Designing a minibinder against a MarR-type protein

The surface this binder covers runs from a loop at the target's N-terminus, along a helix that mixes greasy and polar side chains, to a cluster of arginines on another helix. The target is an HTH marR-type domain-containing protein from Actinomycetes, and the binder is a helical miniprotein of 93 residues.

Target sequence: MNRDEPSDEMLAWLYTQQGVDAVRVAMSGRVEASAGCSLLEHEALYRIDMGGRLPMSELSELLAVSPSGVTRLVERLVRRGWVERSQPPDNRRVVYAALTDEGRHVLHDTTAPTYRAAVAEEFAGPLNDRDVADLKRIGRKLLEAHGKWDAQRFAT

Starting binder: SRDENEERLRQARKIYEVLLAAARERGWKEIEALLVSQFRSFLKRFAALIAVIDSSDDDDDDDADAVEVAEDQLDELFDRYFRFLFQILALFH

Folding the sequences together gives this model.
Amino acid sequence: MNRDEPSDEMLAWLYTQQGVDAVRVAMSGRVEASAGCSLLEHEALYRIDMGGRLPMSELSELLAVSPSGVTRLVERLVRRGWVERSQPPDNRRVVYAALTDEGRHVLHDTTAPTYRAAVAEEFAGPLNDRDVADLKRIGRKLLEAHGKWDAQRFAT
Amino acid sequence: SRDENEERLRQARKIYEVLLAAARERGWKEIEALLVSQFRSFLKRFAALIAVIDSSDDDDDDDADAVEVAEDQLDELFDRYFRFLFQILALFH
């Protein structure tokens, strides 16, 4: 049986994933308490707003939520009056999600400011400026290595 | 279902206990501490979500959405916690 400590790369992988998960849990609690919606609901509103409108399948991929999970999520957002669904007549196989005027209002005036505060407090709060700069650089490296860096989306 | 959640809890606890014993045998104090803190956090969140799900009897209108969200969050909690346990397991190989 090998009694040596786990390797630095294995620990870095473990700690990074667990650290991010812990931050997301804390942010979720803060967003729920302050904005009256789940973190996932905020992330859905944000992603839909960025795209203008999105196919349900694309939203499922972006949020890493199953097709049935994204259907339930969008149904809740529709019931709240924040999202509307549509099927273009020339492509009825695709269901799109788009924000209503009320949904855009809620996102920009309530959930996004709460999300930004949650990032500042729960993610950045325990970090110094050097830590933040390093994470930004490292995050970009990993995105580039896996073909996920989009210069138009991320550069500004 | 309630029975599925209790079974998943039992499975997670069993794996946690095996991994905790293994980490203690190796003298991996930092991994031991991480196992304990993550299990406590998992149990706290599990209890909070179950409390939301079980409270639906008192209020009708807003409870259905809150229960639906809590059930989805409970599935996510188990997924994340099992991933954590399997990451720890990988350290022993």
């Amino acid at each position: 049986m090998n009694r040596d400590e786990p390797s630095d790369e294995m620990l870095a992988w473990l700690y990074t994933q667990q650290g991010v998960d812990a931050v997301r849990v804390a942010m979720s609690g803060r967003v729920e308490a302050s904005a009256g919606c789940s973190l996932l609901e905020h992330e859905a509103l944000y992603r839909i707003d960025m795209g203008g409108r999105l196919p349900m399948s694309e939203l499922s991929e972006l949020l890493a939520v199953s097709p049935s999970g994204v259907t339930r999520l969008v149904e809740r957002l529709v019931r709240r009056g924040w999202v509307e669904r549509s099927q273009p007549p020339d492509n009825r196989r695709v269901v799109y999600a788009a924000l209503t005027d009320e949904g855009r209002h809620v996102l920009h005036d309530t959930t996004a400011p709460t999300y930004r505060a949650a990032v500042a407090e729960e993610f950045a709060g325990p970090l110094n400026d050097r830590d933040v700069a390093d994470l930004k650089r490292i995050g970009r490296k990993l995105l580039e290595a896996h073909g996920k860096w989009d210069a138009q989306r991320f550069a500004t | 279902s309630r029975d599925e959640n209790e079974e998943r809890l039992r499975q997670a606890r069993k794996i946690y206990e095996v991994l905790l014993a293994a980490a203690r045998e190796r003298g991996w104090k930092e991994i031991e501490a991480l196992l304990v803190s993550q299990f406590r956090s998992f149990l706290k969140r599990f209890a909070a979500l179950i409390a939301v799900i079980d409270s639906s009897d008192d209020d009708d209108d807003d409870d259905a959405d809150a229960v639906e969200v809590a059930e989805d969050q409970l599935d996510e909690l188990f997924d994340r916690y099992f991933r954590f346990l399997f990451q720890i397991l990988a350290l022993f190989h």

All structures and binding effects described here are computed, and none has been measured. Each variant is built on the best design so far, called the template, and compared with it. Changes always refer to binder residues.

1. Here's the predicted takeaway for Q87F with L91Y: binding deteriorates. Both positions lie on the binder's third helix. Q87 packs against target L14 and hydrogen-bonds to target Q18, while phenylalanine keeps only the packing. Tyrosine at 91 meets target P6 and M10, just as leucine does. The lost hydrogen bond or the added bulk could be responsible, but the two changes cannot be separated. The starting design remains the template.

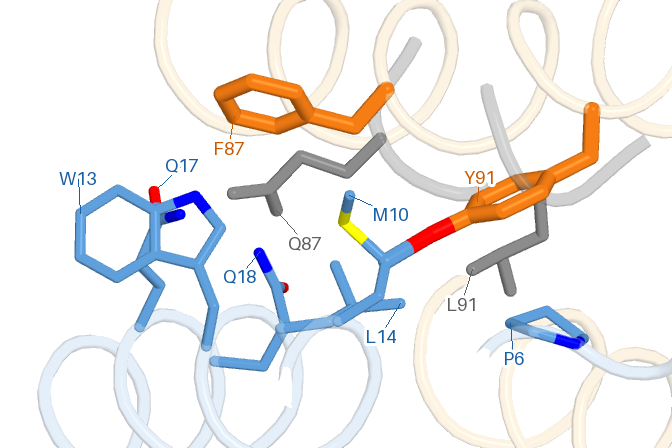
Q87F and L91Y beside target P6, M10, L14 and Q18, with old side chains in gray, new ones in orange and target residues in blue. Here and below, any dashes link polar atoms that lie close in one sampled model; the description keeps to bonds found in a majority of the models.

2. E76K leaves the binder's modelled hold on the target far looser. E76, on the third helix, only grazes target L40, and with lysine there the binder cannot be placed reliably on the target. So faint a contact does not explain the loss. Charge might, since this helix faces several target arginines that would repel a lysine.

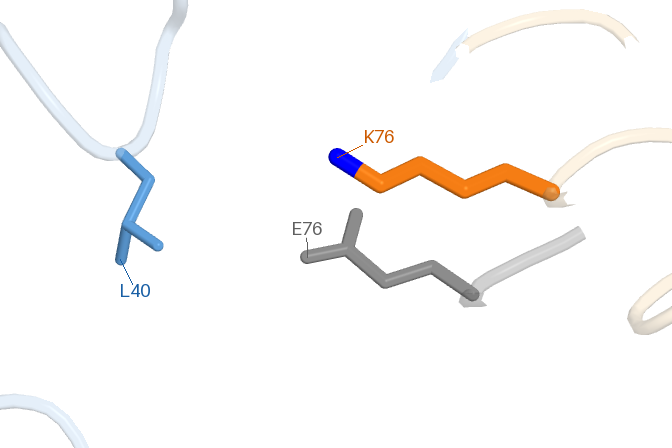
E76K shown with target L40.

3. Once Q87W is introduced, the design becomes a weaker binder in the prediction. Tryptophan settles against target M10 and W13, giving up both the packing on L14 and the hydrogen bond to Q18. The large ring finds hydrophobic neighbors, but they apparently do not make up for what glutamine provides. Q87 stays.

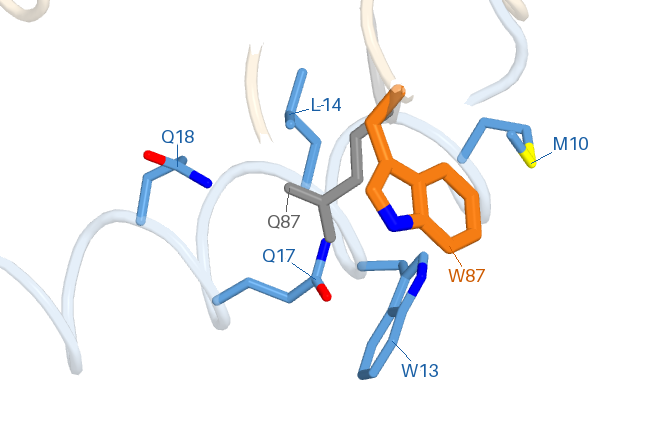
Q87W with target M10, W13, L14 and Q18.

4. For E76K with L91D, the computed takeaway is that binding deteriorates sharply. No dependable bound arrangement emerges. L91 ordinarily rests on target P6 and M10, nonpolar partners that offer nothing to a charged aspartate. However, E76K is already very damaging alone, so this variant cannot show what L91D costs.

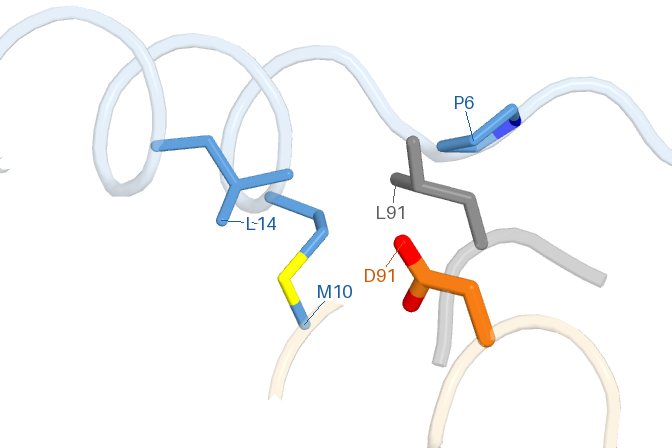
L91D near target P6, M10 and L14.

5. E68S with V69K leaves the predicted hold about as it was. On the third helix, E68 packs against target R72 and R76 and forms salt bridges with R76 and R79. Serine gives up the bridges, but still touches R72 and hydrogen-bonds to R76. Lysine at 69 retains valine's contact with target R76 and adds S38, while bringing its positive charge near the target's R80. Gains and losses may cancel, and neither change is carried forward.

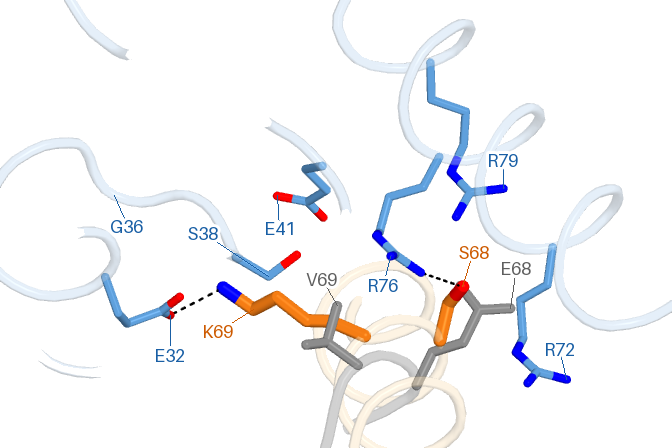
E68S and V69K among target S38, R72, R76 and R79.

6. With Q87Y in place, the design is expected to bind neither more tightly nor more weakly. Tyrosine loses the hydrogen bond to target Q18 but makes one to the backbone of M10, and it packs on M10, W13 and L14. Of the residues tried here, only glutamine and tyrosine combine L14 contact with a hydrogen bond, which may be why they fare alike. The template keeps its glutamine.

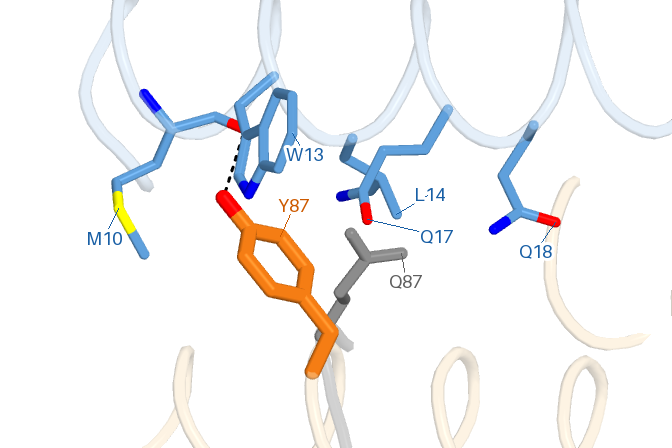
Q87Y with target M10, W13, L14 and Q18.

7. The modelled takeaway for D72A with F84P is that binding deteriorates severely. The pair yields no trustworthy complex. Alanine cannot make the salt bridges that D72 forms with target R72 and R76. Proline removes the ring that F84 lays against target Q18 and, lacking a backbone NH, is also liable to kink the third helix. Either change could be enough.

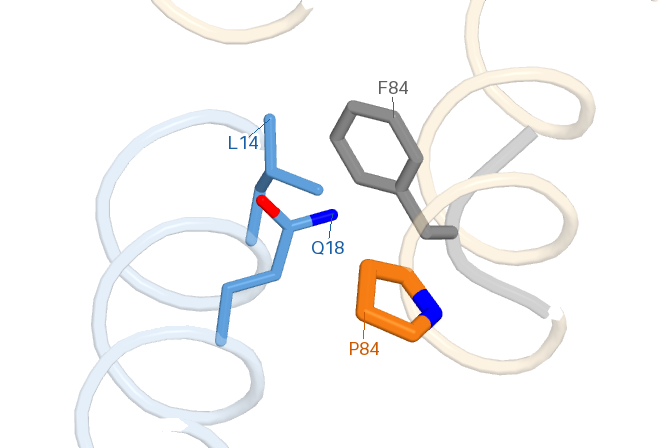
F84P opposite target L14 and Q18.

8. E30Y with E68L leaves the computed hold much looser. Again the binder has no well-defined position on the target. E30, on the second helix, only brushes target Y15, and a tyrosine may be too bulky for that spot. Leucine at 68 puts a greasy group among the target's arginines, without glutamate's salt bridges or serine's side-chain hydrogen bond. The blame cannot be divided, and both changes are dropped.

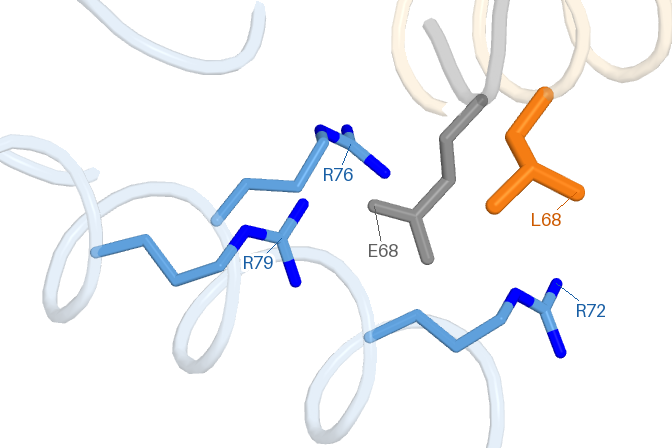
E68L facing target R72, R76 and R79.

9. Once R26A is introduced, the design becomes a tighter binder in the model. R26, on the first helix, lightly touches target M1, N2 and R3, and alanine still skims the last two. The differences appear elsewhere: binder W28 gains packing on target R3, I31 gains P6, and L34 shifts from L14 to Y15, although Q87 loses its hydrogen bond to Q18. Removing a long, positive side chain near target R3 may let the N-terminal loop settle against the binder. R26A joins the template.

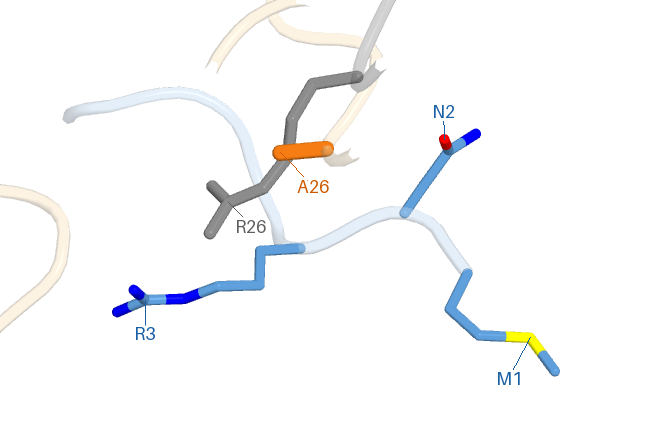
R26A next to target M1, N2 and R3.

10. Here's the predicted takeaway for W28E: binding deteriorates drastically. W28 sits in the loop between the binder's first two helices, where it packs on target R3, E5 and P6 and hydrogen-bonds to the backbone of R3 and D4. With glutamate, no reliable complex is found. The change removes a broad ring and puts negative charge near the target's acidic D4 and E5, and both effects probably hurt.

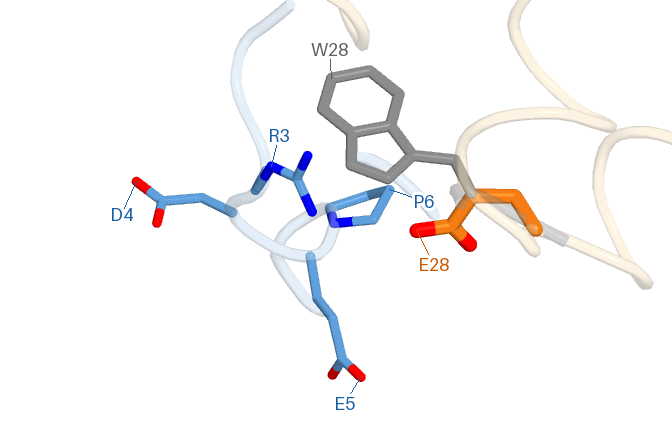
W28E at the target loop of R3, D4, E5 and P6.

11. E30L leaves the expected hold on the target far looser. In the current template, E30 hydrogen-bonds to target Y15 but lies close to the like charge of target E5. Leucine removes that repulsion and packs on Y15, which sounds like a fair trade. Yet binder I31 loses target P6, L34 moves from Y15 back to L14, and W28 loses its hydrogen bond to the R3 backbone. The branched side chain may be nudging this end of the binder out of position.

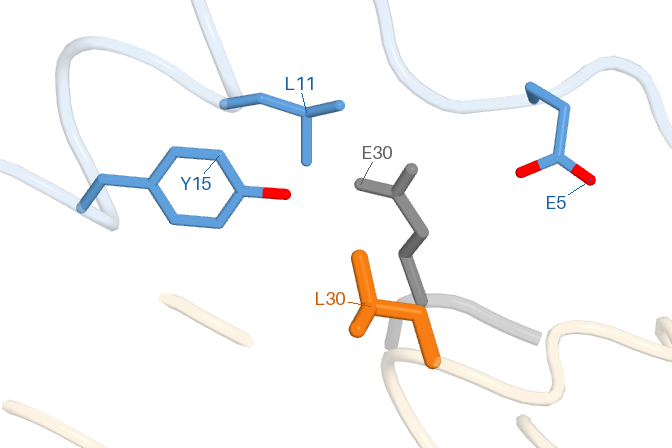
E30L with target E5, L11 and Y15.

12. With E68Q and R80E introduced, the design is predicted to be a much weaker binder. Glutamine at 68 keeps contact with target R72 but loses R76 and R79. Farther along the third helix, binder R80 forms a salt bridge with target D21, despite sitting near the positive R24. Glutamate turns that attraction to D21 into repulsion. Since E68 gives up its bridges in variant 5 with no net loss, the charge reversal is a natural suspect, though it is not tested alone.

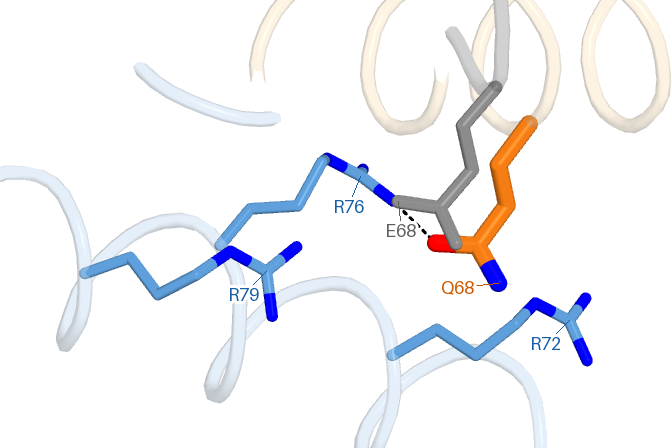
E68Q opposite target R72, R76 and R79.

13. The computed takeaway for E30A is that binding improves. Alanine packs on target L11, and binder L34 gains contact with target Q18. As with leucine, the repulsion from target E5 disappears, along with the hydrogen bonds from position 30 to Y15 and from W28 to the R3 backbone. Those shared effects therefore cannot explain the opposite outcomes. Size is the likelier reason, with a methyl group fitting where leucine crowds its neighbors. E30A is carried forward alongside R26A.

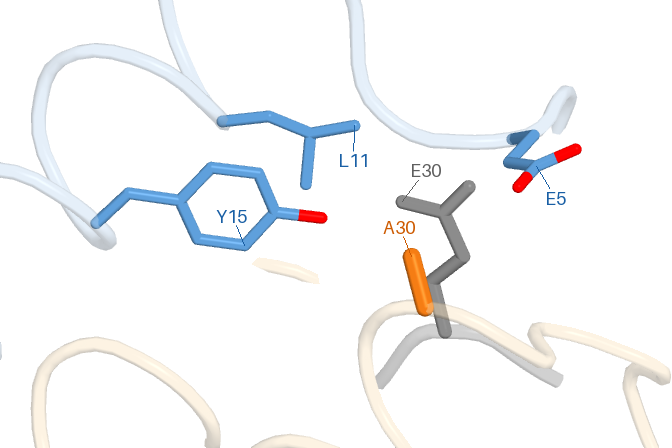
E30A with target E5, L11 and Y15.

14. D72A leaves the modelled hold far looser. Aspartate bridges to both R72 and R76 of the target, whereas alanine makes no lasting contact. Here the change is on its own, so the loss can be assigned to position 72, most plausibly to those two salt bridges. It also suggests that variant 7 would suffer even without its proline. D72 stays.

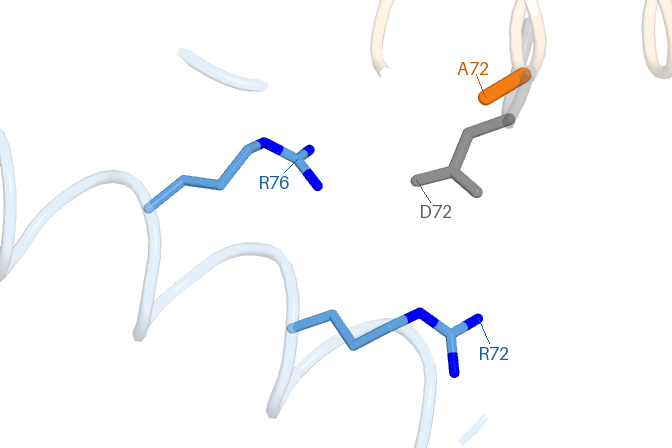
D72A facing target R72 and R76.

15. Once E25A and R80F are introduced, the design becomes a tighter binder by prediction. Position 25, on the first helix, has no persistent target contact as either glutamate or alanine. Phenylalanine at 80 gives up the salt bridge to target D21, but packs against Q18 and D21 and puts no positive charge beside R24. A neutral ring may suit a patch carrying both charges better than arginine or glutamate does. The contacts point toward R80F, but an indirect effect of E25A cannot be excluded. Both enter the template.

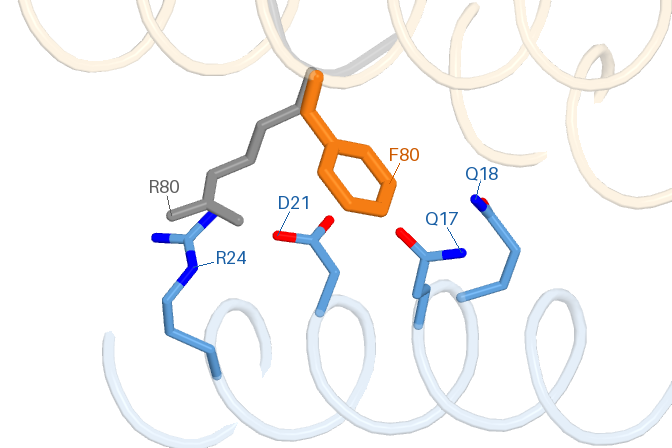
R80F among target Q17, Q18, D21 and R24.

16. For K29T with F84Q, the predicted takeaway is that binding deteriorates steeply. The binder no longer docks in a convincing way. K29, at the start of the second helix, barely reaches target E5, though threonine would remove any attraction between their charges. Glutamine at 84 takes away the flat ring that rests on target Q18. Both variants that replace F84 fare very badly, but each has a second change, so its importance remains an inference. Neither change is kept.

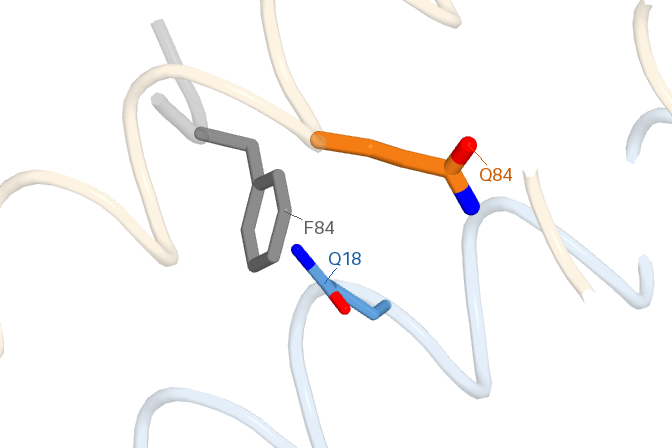
F84Q beside target Q18.

The best design overall is variant 15, which carries E25A, R26A, E30A and R80F. It is predicted to bind far better than the starting design, and its interface is modelled with confidence.

Final binder: SRDENEERLRQARKIYEVLLAAARAAGWKAIEALLVSQFRSFLKRFAALIAVIDSSDDDDDDDADAVEVAEDQLDELFDFYFRFLFQILALFH

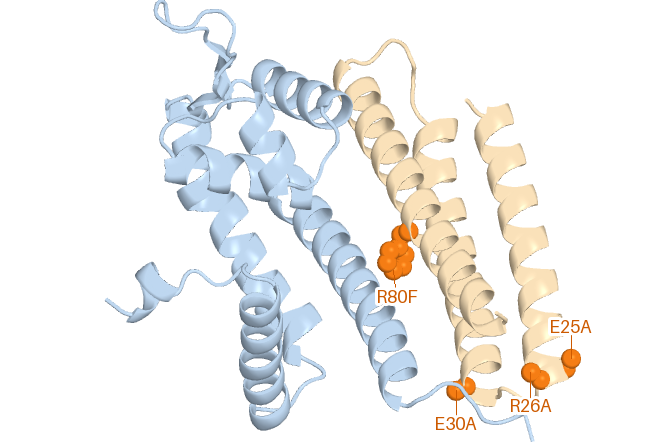
The whole final complex, with the target in pale blue, the binder in pale orange and the side chains that differ from the start as orange spheres.

So what does this target want? At its N-terminal end, the predictions favor tryptophan at binder position 28, lying against target D4, E5 and P6, with small residues at 26 and 30. Arginine at 26 and glutamate at 30 both do worse than alanine, and glutamate at 28 or leucine at 30 is very costly.

Along the target helix from M10 to D21, the favored design presents mostly nonpolar side chains: L34 and I88 on target L14, L91 on M10, and phenylalanines at 80 and 84 on Q18. Support for these comes from contacts and paired changes, so it is less direct. Position 87 does best with glutamine or tyrosine, which can both pack and hydrogen-bond, and worse with tryptophan.

Opposite the target's arginines, the predictions favor acidic residues. D72 bridges to target R72 and R76, and E76 pairs with R24 in the final model, which fits the heavy cost of lysine there. Binder D65 and E68 add bridges to target R79, although E68 can give way to serine when accompanied by V69K. Above all, the computed results argue against removing the negative charge at 72 or reversing it at 76.